User: The target is a maleylpyruvate isomerase family mycothiol-dependent enzyme from an unclassified Cryobacterium: MDFLTELHSLTGHFEADIRSTDLSKSTAALRWSGLDLVAHLGEVHRWAAEVVRTGHRAGRENVPQLDGDPTEWYSRSRGELLDLLDRTDPAKPVWTHQRSQRTARYWHRRQTHETLVHLWDLRSVTDASAAAPAEASPALWVDTVDELFEVFATKRAEQEGVSLPAPLRIIATDHRRTWTIHPDFSCEPVAVGRRGAAVTGTAGDLALFAWGRLAPASDRLRVDGDASVVDVFRRARIRP

The starting binder is a nanobody: EVQLVESGGGLVQAGGSLRLSCVASGISLGNRRQAWYRQPPGNERDWVATIIQTLALYADSVKGRFTVSRDNAKNTLYLQMNSLEPEDTATYYCWDFSRRIWGQGTLVTVSS

Folding the sequences together gives this model.
């Protein structure tokens, strides 16, 4: 998967959508203002660029803040990130959230999924029932779920002292992928057992569900088994 | 330890005014991004106002009536609430985006 190509596309769609969005309205899931969403994503882009440029962890509080027109400011943030990533050897050693992937290539993937999920958040300002962005293939949405469990979920679950009461299966209808999430939030990319609960949907809807955007009660998802497992999963603070 | 502590809530009649304060400790508010949110009884927490550097943005329901401001010398975020309506009844929280922390909230009750 070429995450850098996806990042160019998704940041372009996000930028274009800013112009047609009332930023004084709130996102459906995060309940942030649209302005705060734009400011956040631009800040994250600049932060990622600083980390890649220096190779070292940077504080988010030190990046330039939104000033002036939000669209123009986001466009500059996007440009800074993409120009840097396009010119940087993907193998360059840099700090990352993941010790096993301490190169610039990590930031291609991380920024792609950050942008993709927030593209939905931006569209949810206008339509709380917005579909998963069709700009991403099922394969890219599958990787959005994979990233959560590979990079974030187990560490955050341990830090927060949370566990599932039973396993949760996540079953894609438009891709071959199935996940089994164990009580410690570790993940196997196969169906294991039938205890606990299962959530079935398209890869895009499953990614939105896994990232806390799409509620289990949505008619876009089918929930089988012990619904309390799904409720615990939804409320768990496992997401960055 | 980073903390945000809201104060200034209370009971006020419709048409009245209140000023809420959010005192930060363990973090400098500076020109960074902070917001006020409110949670009406039995409802979700909703965005009220954001301050970023010199820019302030308001939810439509409070625009023209509420003003967000910051005093960096006191490390305090303010919300001036004028022309209060019963629909403004809520617990008000301050939020710091960089540390992703809430205060404990201050209750505002607007009686008719």

Where do they meet?

Advisor: The site includes target helix residues L35, D36, A39, E43, R60 and E61, with loops around S24, W32 and L66. None of these binders has been made or assayed; structures and outcomes alike are predictions. Numbering is sequential along each chain, not by an antibody scheme.

Binder R33 in CDR1 forms salt bridges with target D36 and E43. In CDR2, T50 hydrogen-bonds to target D36, while I52 and L57 rest against target L35. Framework residues D46 and D60 pair with target R31 and K25, respectively.

User: With that design as the baseline, is there any binding penalty from Q53→L/F97→R?

Advisor: Yes, a large predicted penalty. F97 in CDR3 lies against target D36, while Q53 in CDR2 only grazes target Q65 and L66. Arginine might seem a natural partner for aspartate, but the variant has no reliable placement on the target. Losing the aromatic ring may matter, though this step cannot separate the substitutions.

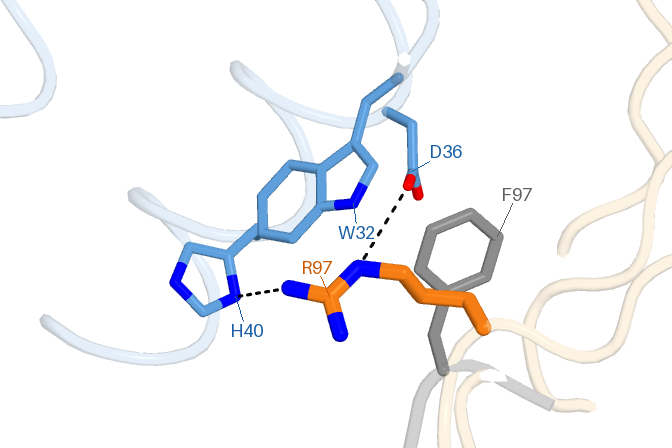
F97→R beside target W32, D36 and H40, with the old side chain gray, the new one orange and target residues blue. These views use one predicted model apiece and draw its polar contacts as dashes; only those that persist from model to model count as bonds in the text.

User: Is the L55→F/L57→T/A59→D/F97→I variant predicted to bind more strongly?

Advisor: No, it appears to bind far more weakly, and its position is uncertain. Binder L57 normally meets target S24 and L35, with its CDR2 neighbours L55 and A59 at the fringe. Threonine offers less hydrophobic surface there, and the binder also loses its F97 ring, so several causes are plausible.

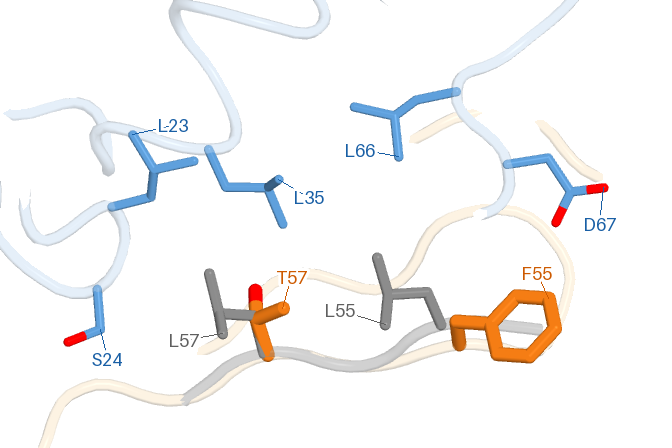
L57→T and L55→F, overlaid on the baseline pose, near target S24, L35 and L66.

User: Does R33→L/A59→E make the association less stable?

Advisor: Yes, the modelled association becomes much less stable, with no dependable arrangement. Leucine cannot reproduce binder R33's salt bridges to target D36 and E43. Glutamate also adds a charge where binder A59 just brushes target S24, which could contribute.

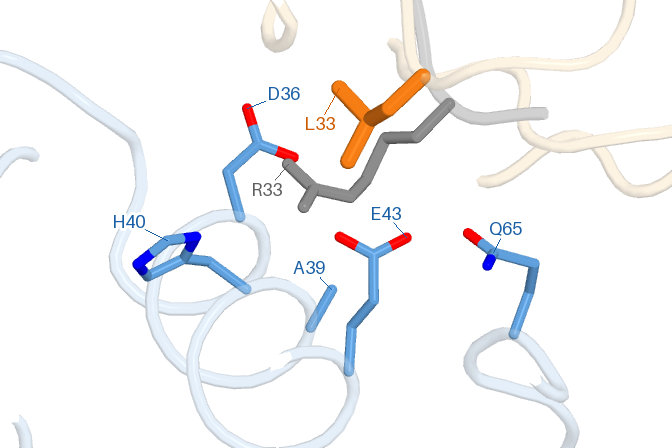
R33→L with target D36, A39 and E43.

User: Any penalty from N31→H/I52→H/A59→Y/R100→L?

Advisor: Yes, a heavy one is predicted. Binder I52 sits against target L35 and L66, a hydrophobic pair that probably suits polar histidine poorly. Binder N31 and A59 make only marginal contact. Replacing R100 in CDR3 removes a positive charge near target R60, but the complex is too uncertain to reveal any local benefit.

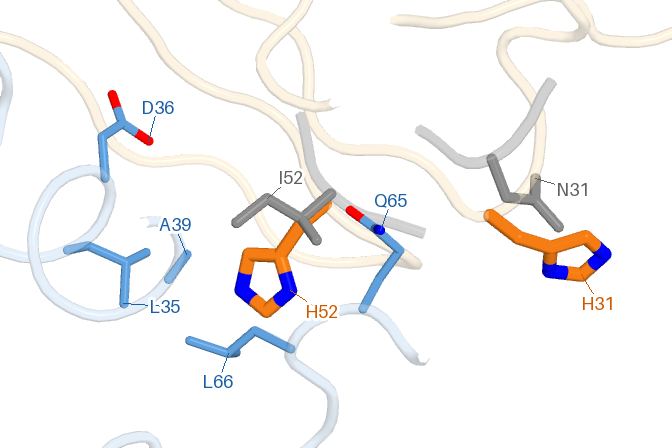
I52→H and N31→H near target L35, Q65 and L66.

User: Is S98→L predicted to strengthen binding?

Advisor: Yes, it appears to bind far more strongly, and this becomes the baseline. Serine at this CDR3 position has no consistent partner, whereas leucine reaches target R60 and E61. Charged residues have nonpolar stretches of side chain that a leucine can cover, which may explain the gain. Binder R100 also settles against target W32 and no longer sits close to the like charge of target R60.

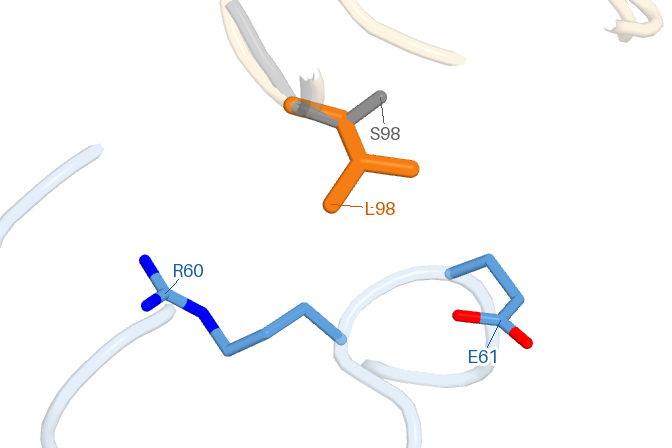
S98→L beside target R60 and E61.

User: Does F97→K/R100→I destabilize the association?

Advisor: Yes, greatly, in the prediction. In the baseline, binder F97 and R100 both lie against target W32. Lysine instead contacts target E43, and isoleucine finds no lasting partner. Binder Y37 picks up target W32, but binder Q53 and L55 lose their contacts with target Q65 and L35. The original pair seems better suited to covering the tryptophan.

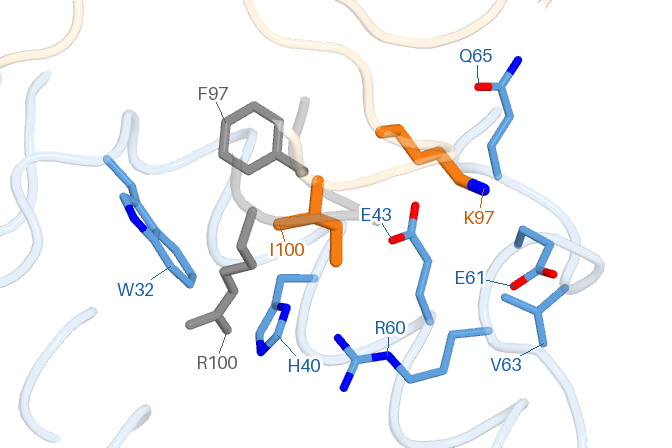
F97→K and R100→I with target W32, E43 and R60.

User: Is there a binding cost to R32→Y/L55→A?

Advisor: Yes, a large computed cost. Tyrosine in CDR1 keeps arginine's contact with target E61, and binder N31 gains a backbone hydrogen bond to target Q65. Alanine, however, loses leucine's contact with target L35. That is the more visible loss, although neither substitution is isolated.

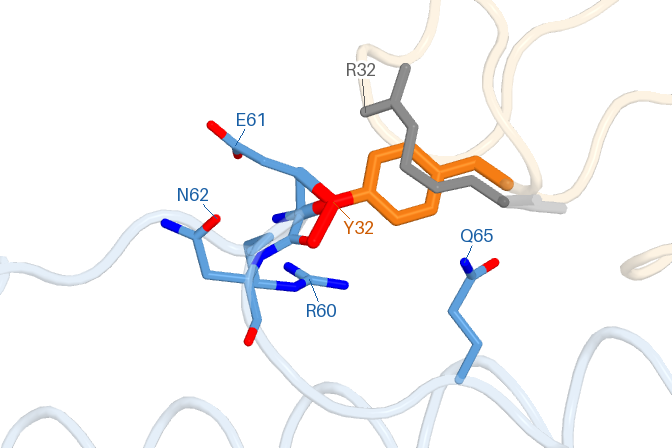
R32→Y near target R60, E61 and Q65.

User: Is L55→V alone expected to bind more strongly?

Advisor: No, it is predicted to bind much more weakly. Valine is hydrophobic but shorter than leucine, and it gives up target L35 without finding another steady contact. Reach appears to matter at this position in this baseline.

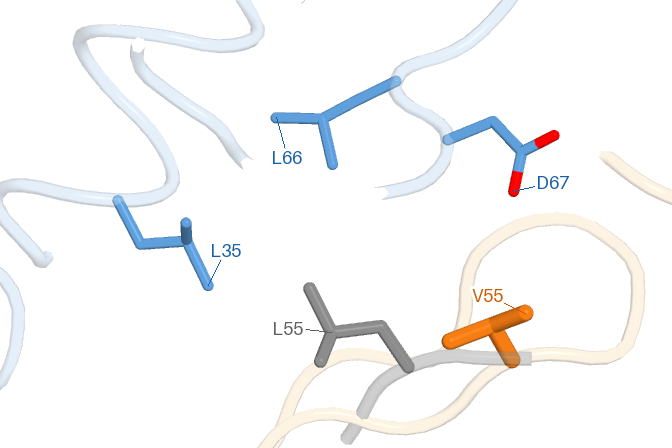
L55→V with target L35, L66 and D67.

User: Does R33→I make the complex less stable?

Advisor: Yes, predicted stability drops sharply, and no convincing placement remains. Binder R33 supplies salt bridges to target D36 and E43, contact with target A39 and a backbone hydrogen bond to target Q65. A purely hydrophobic side chain probably leaves the acidic patch short of a polar partner.

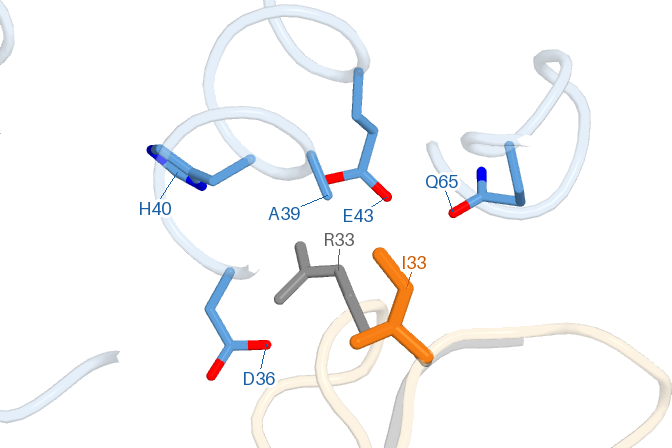
R33→I beside target D36, A39, E43 and Q65.

User: Any binding penalty from F97→Y/R100→T?

Advisor: Yes, a large one is expected. Tyrosine adds only a hydroxyl, yet it leaves target W32 and D36 and merely skims target E43 and R60. Threonine loses arginine's contact with target W32. Binder Y37 and W95 now meet that tryptophan, while binder L55 loses target L35. Again, replacement contacts do not seem to make up for the original pair.

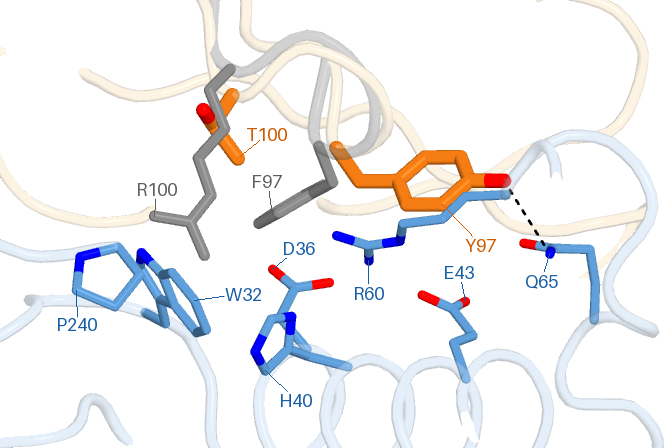
F97→Y and R100→T among target W32, D36, E43 and R60.

User: Is the R33→H/T54→S variant predicted to bind more strongly?

Advisor: Yes, it appears stronger, and both substitutions join the baseline. Histidine gives up arginine's salt bridges but stays against target D36 and hydrogen-bonds to it. Set beside the leucine and isoleucine results, this suggests that a polar partner for the aspartate matters more than a full charge. In CDR2, T54 scarcely reaches target D67 and serine has no regular contact, so the contacts do not show which substitution brings the gain.

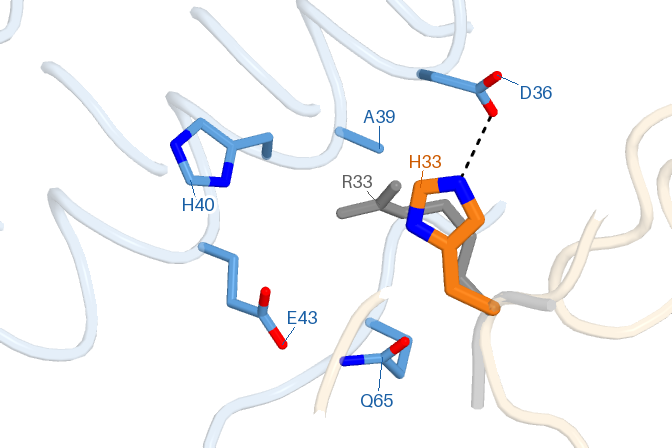
R33→H with target D36, H40 and E43.

User: Does I52→L/Y58→T/F97→S/L98→Y loosen the association?

Advisor: Yes, it is computed to be far less stable, with no trustworthy geometry. Serine removes the ring lying against target W32 and D36, tyrosine replaces the leucine fitted to target R60 and E61, and I52→L alters the shape facing target L35 and L66. Any of these could hurt; binder Y58 only grazes target S24.

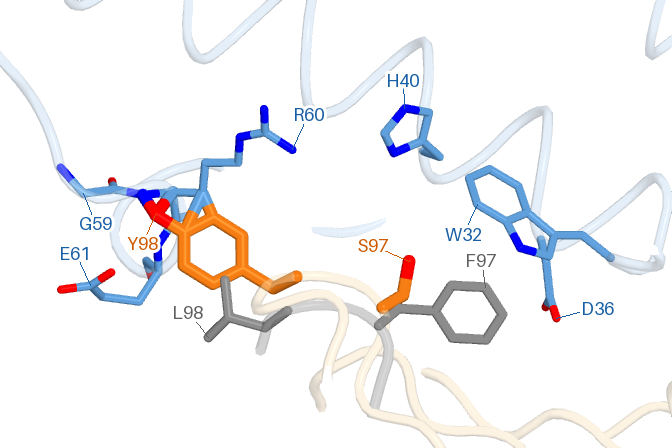
L98→Y and F97→S near target W32, D36, R60 and E61.

User: Any penalty from L55→V on the present baseline?

Advisor: None is predicted, and no bonus either, so leucine stays. Valine again loses target L35, but this time it contacts target L66, which may compensate. A substitution that is costly before R33→H/T54→S is tolerated afterward, so one result need not hold for every baseline.

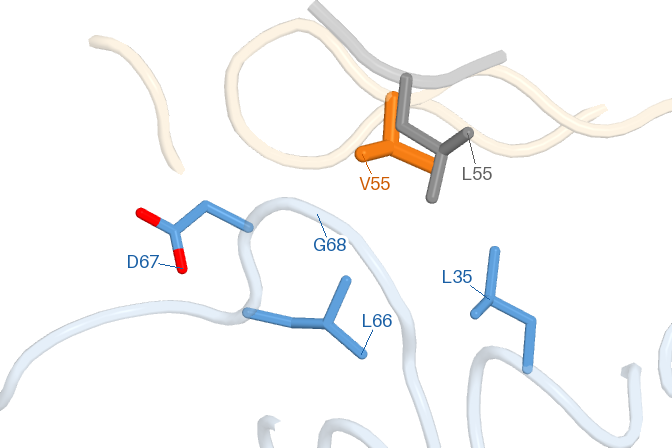
L55→V beside target L35, L66, D67 and G68.

User: Is G30→K/I52→V/Q53→N/L55→V predicted to bind more strongly?

Advisor: Yes, it appears to, and all four are carried forward. CDR2's contacts shift toward the target's L66–D67 loop. Binder V52 keeps target L66 but releases L35, binder N53 trades target Q65 for D67, and binder V55 meets target L66 and D67. Binder K30 in CDR1, like the glycine before it, has no steady partner.

Binder S54 also gains a hydrogen bond to target D67, binder R32 gains one to the backbone of target V63, and binder D60 is no longer close to the like charge of target D22. The benefit may come from this collective refitting.

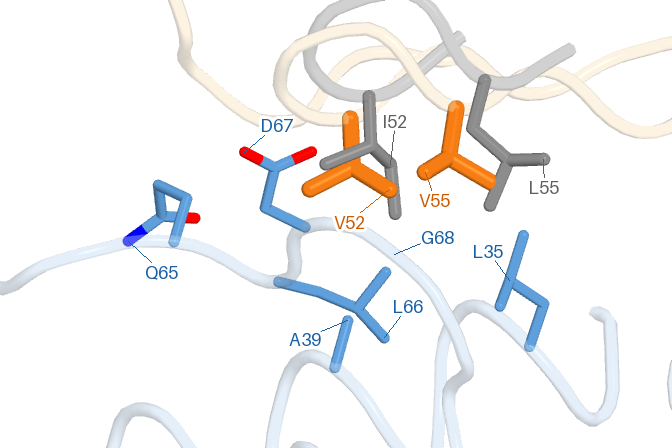
I52→V and L55→V with target L35, L66 and D67.

User: Does R32→T/N53→D/L57→T/R100→L make the association less stable?

Advisor: Yes, far less stable by prediction, and the binder's position is unresolved. The substitutions disturb binder R32's polar network, binder L57's fit against target L23, S24 and L35, and binder R100's contact with target W32. Aspartate at binder position 53 could also repel target D67. Their shares of the loss cannot be separated.

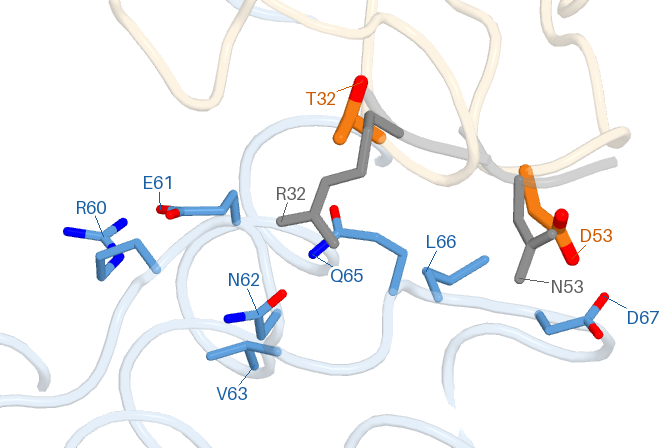
R32→T and N53→D, overlaid on the baseline pose, near target E61, V63, Q65 and D67.

User: Does H33→P/V52→I/V55→A/L57→I carry a binding penalty?

Advisor: Yes, a large predicted one, without a well-defined complex. Proline cannot supply histidine's hydrogen bond to target D36 and may distort CDR1. Alanine offers less surface to target L66 and D67, while the isoleucines reshape the side chains facing target L66 and L35. Proline is a plausible cause, but it is not isolated.

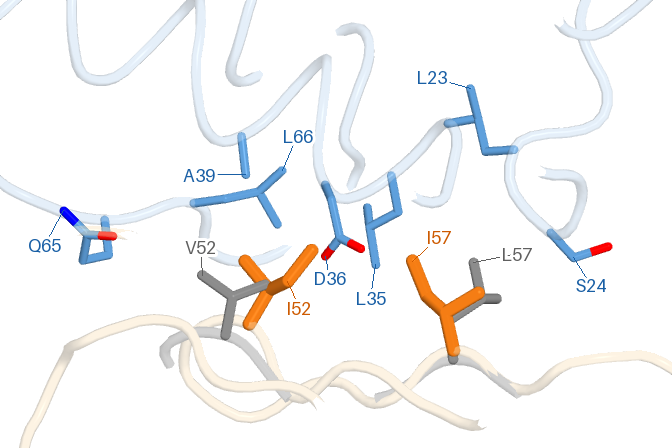
L57→I and V52→I, overlaid on the baseline pose, near target L23, S24, L35 and L66.

User: Is the R32→L variant predicted to bind more strongly?

Advisor: No, it appears comparable, and the baseline keeps arginine. Binder R32 forms a salt bridge with target E43 and hydrogen bonds to the backbone of target R60, E61 and V63. Leucine loses these but still lies against target E61 and Q65, and binder L98 gains contact with target Q65. Those polar bonds may add little net benefit, since forming them means giving up bonds to water.

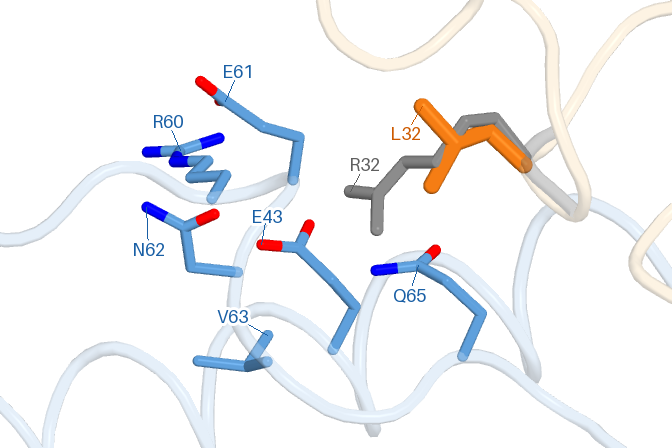
R32→L among target E43, E61, V63 and Q65.

User: Which design comes out best overall?

Advisor: The one carrying G30→K/R33→H/I52→V/Q53→N/T54→S/L55→V/S98→L. It is predicted to bind far better than the starting design, with a confidently modelled interface.

Its sequence is: EVQLVESGGGLVQAGGSLRLSCVASGISLKNRHQAWYRQPPGNERDWVATIVNSVALYADSVKGRFTVSRDNAKNTLYLQMNSLEPEDTATYYCWDFLRRIWGQGTLVTVSS

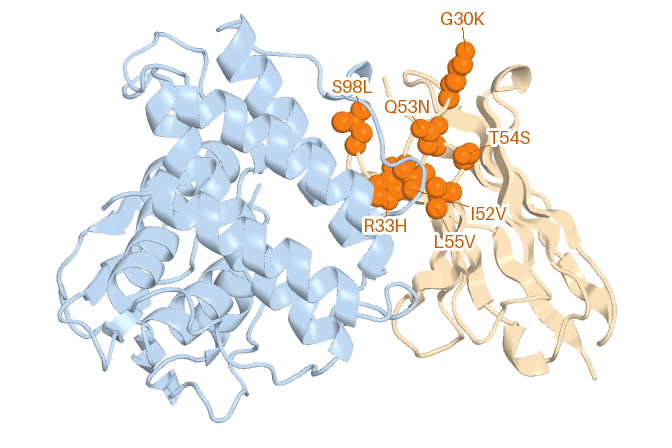
The whole final complex, with the target pale blue, the binder pale orange and side chains that differ from the start as orange spheres.

User: What does this target want from a binder?

Advisor: In CDR3, the predictions favor leucine at 98 against target R60 and E61, the one gain traced to a single substitution. They also favor keeping binder F97 and R100 around target W32. Every variant replacing either fares much worse, although each carries other substitutions too.

At target D36, they favor hydrogen-bonding partners, here binder H33 and T50. In CDR2, the preferred combination has valines at 52 and 55 against target L66, small polar residues at 53 and 54 beside target D67, and leucine at 57 against target L23, S24 and L35. Binder position 32 accepts arginine or leucine. Framework Y37, R45, D46, W47 and D60 complete the interface around target S24, K25, R31 and S33, though no step varies them.

The predictions argue against a hydrophobic replacement at binder position 33, against stripping the CDR3 contacts from target W32, and against shortening binder position 55 unless it can find another contact, such as target L66.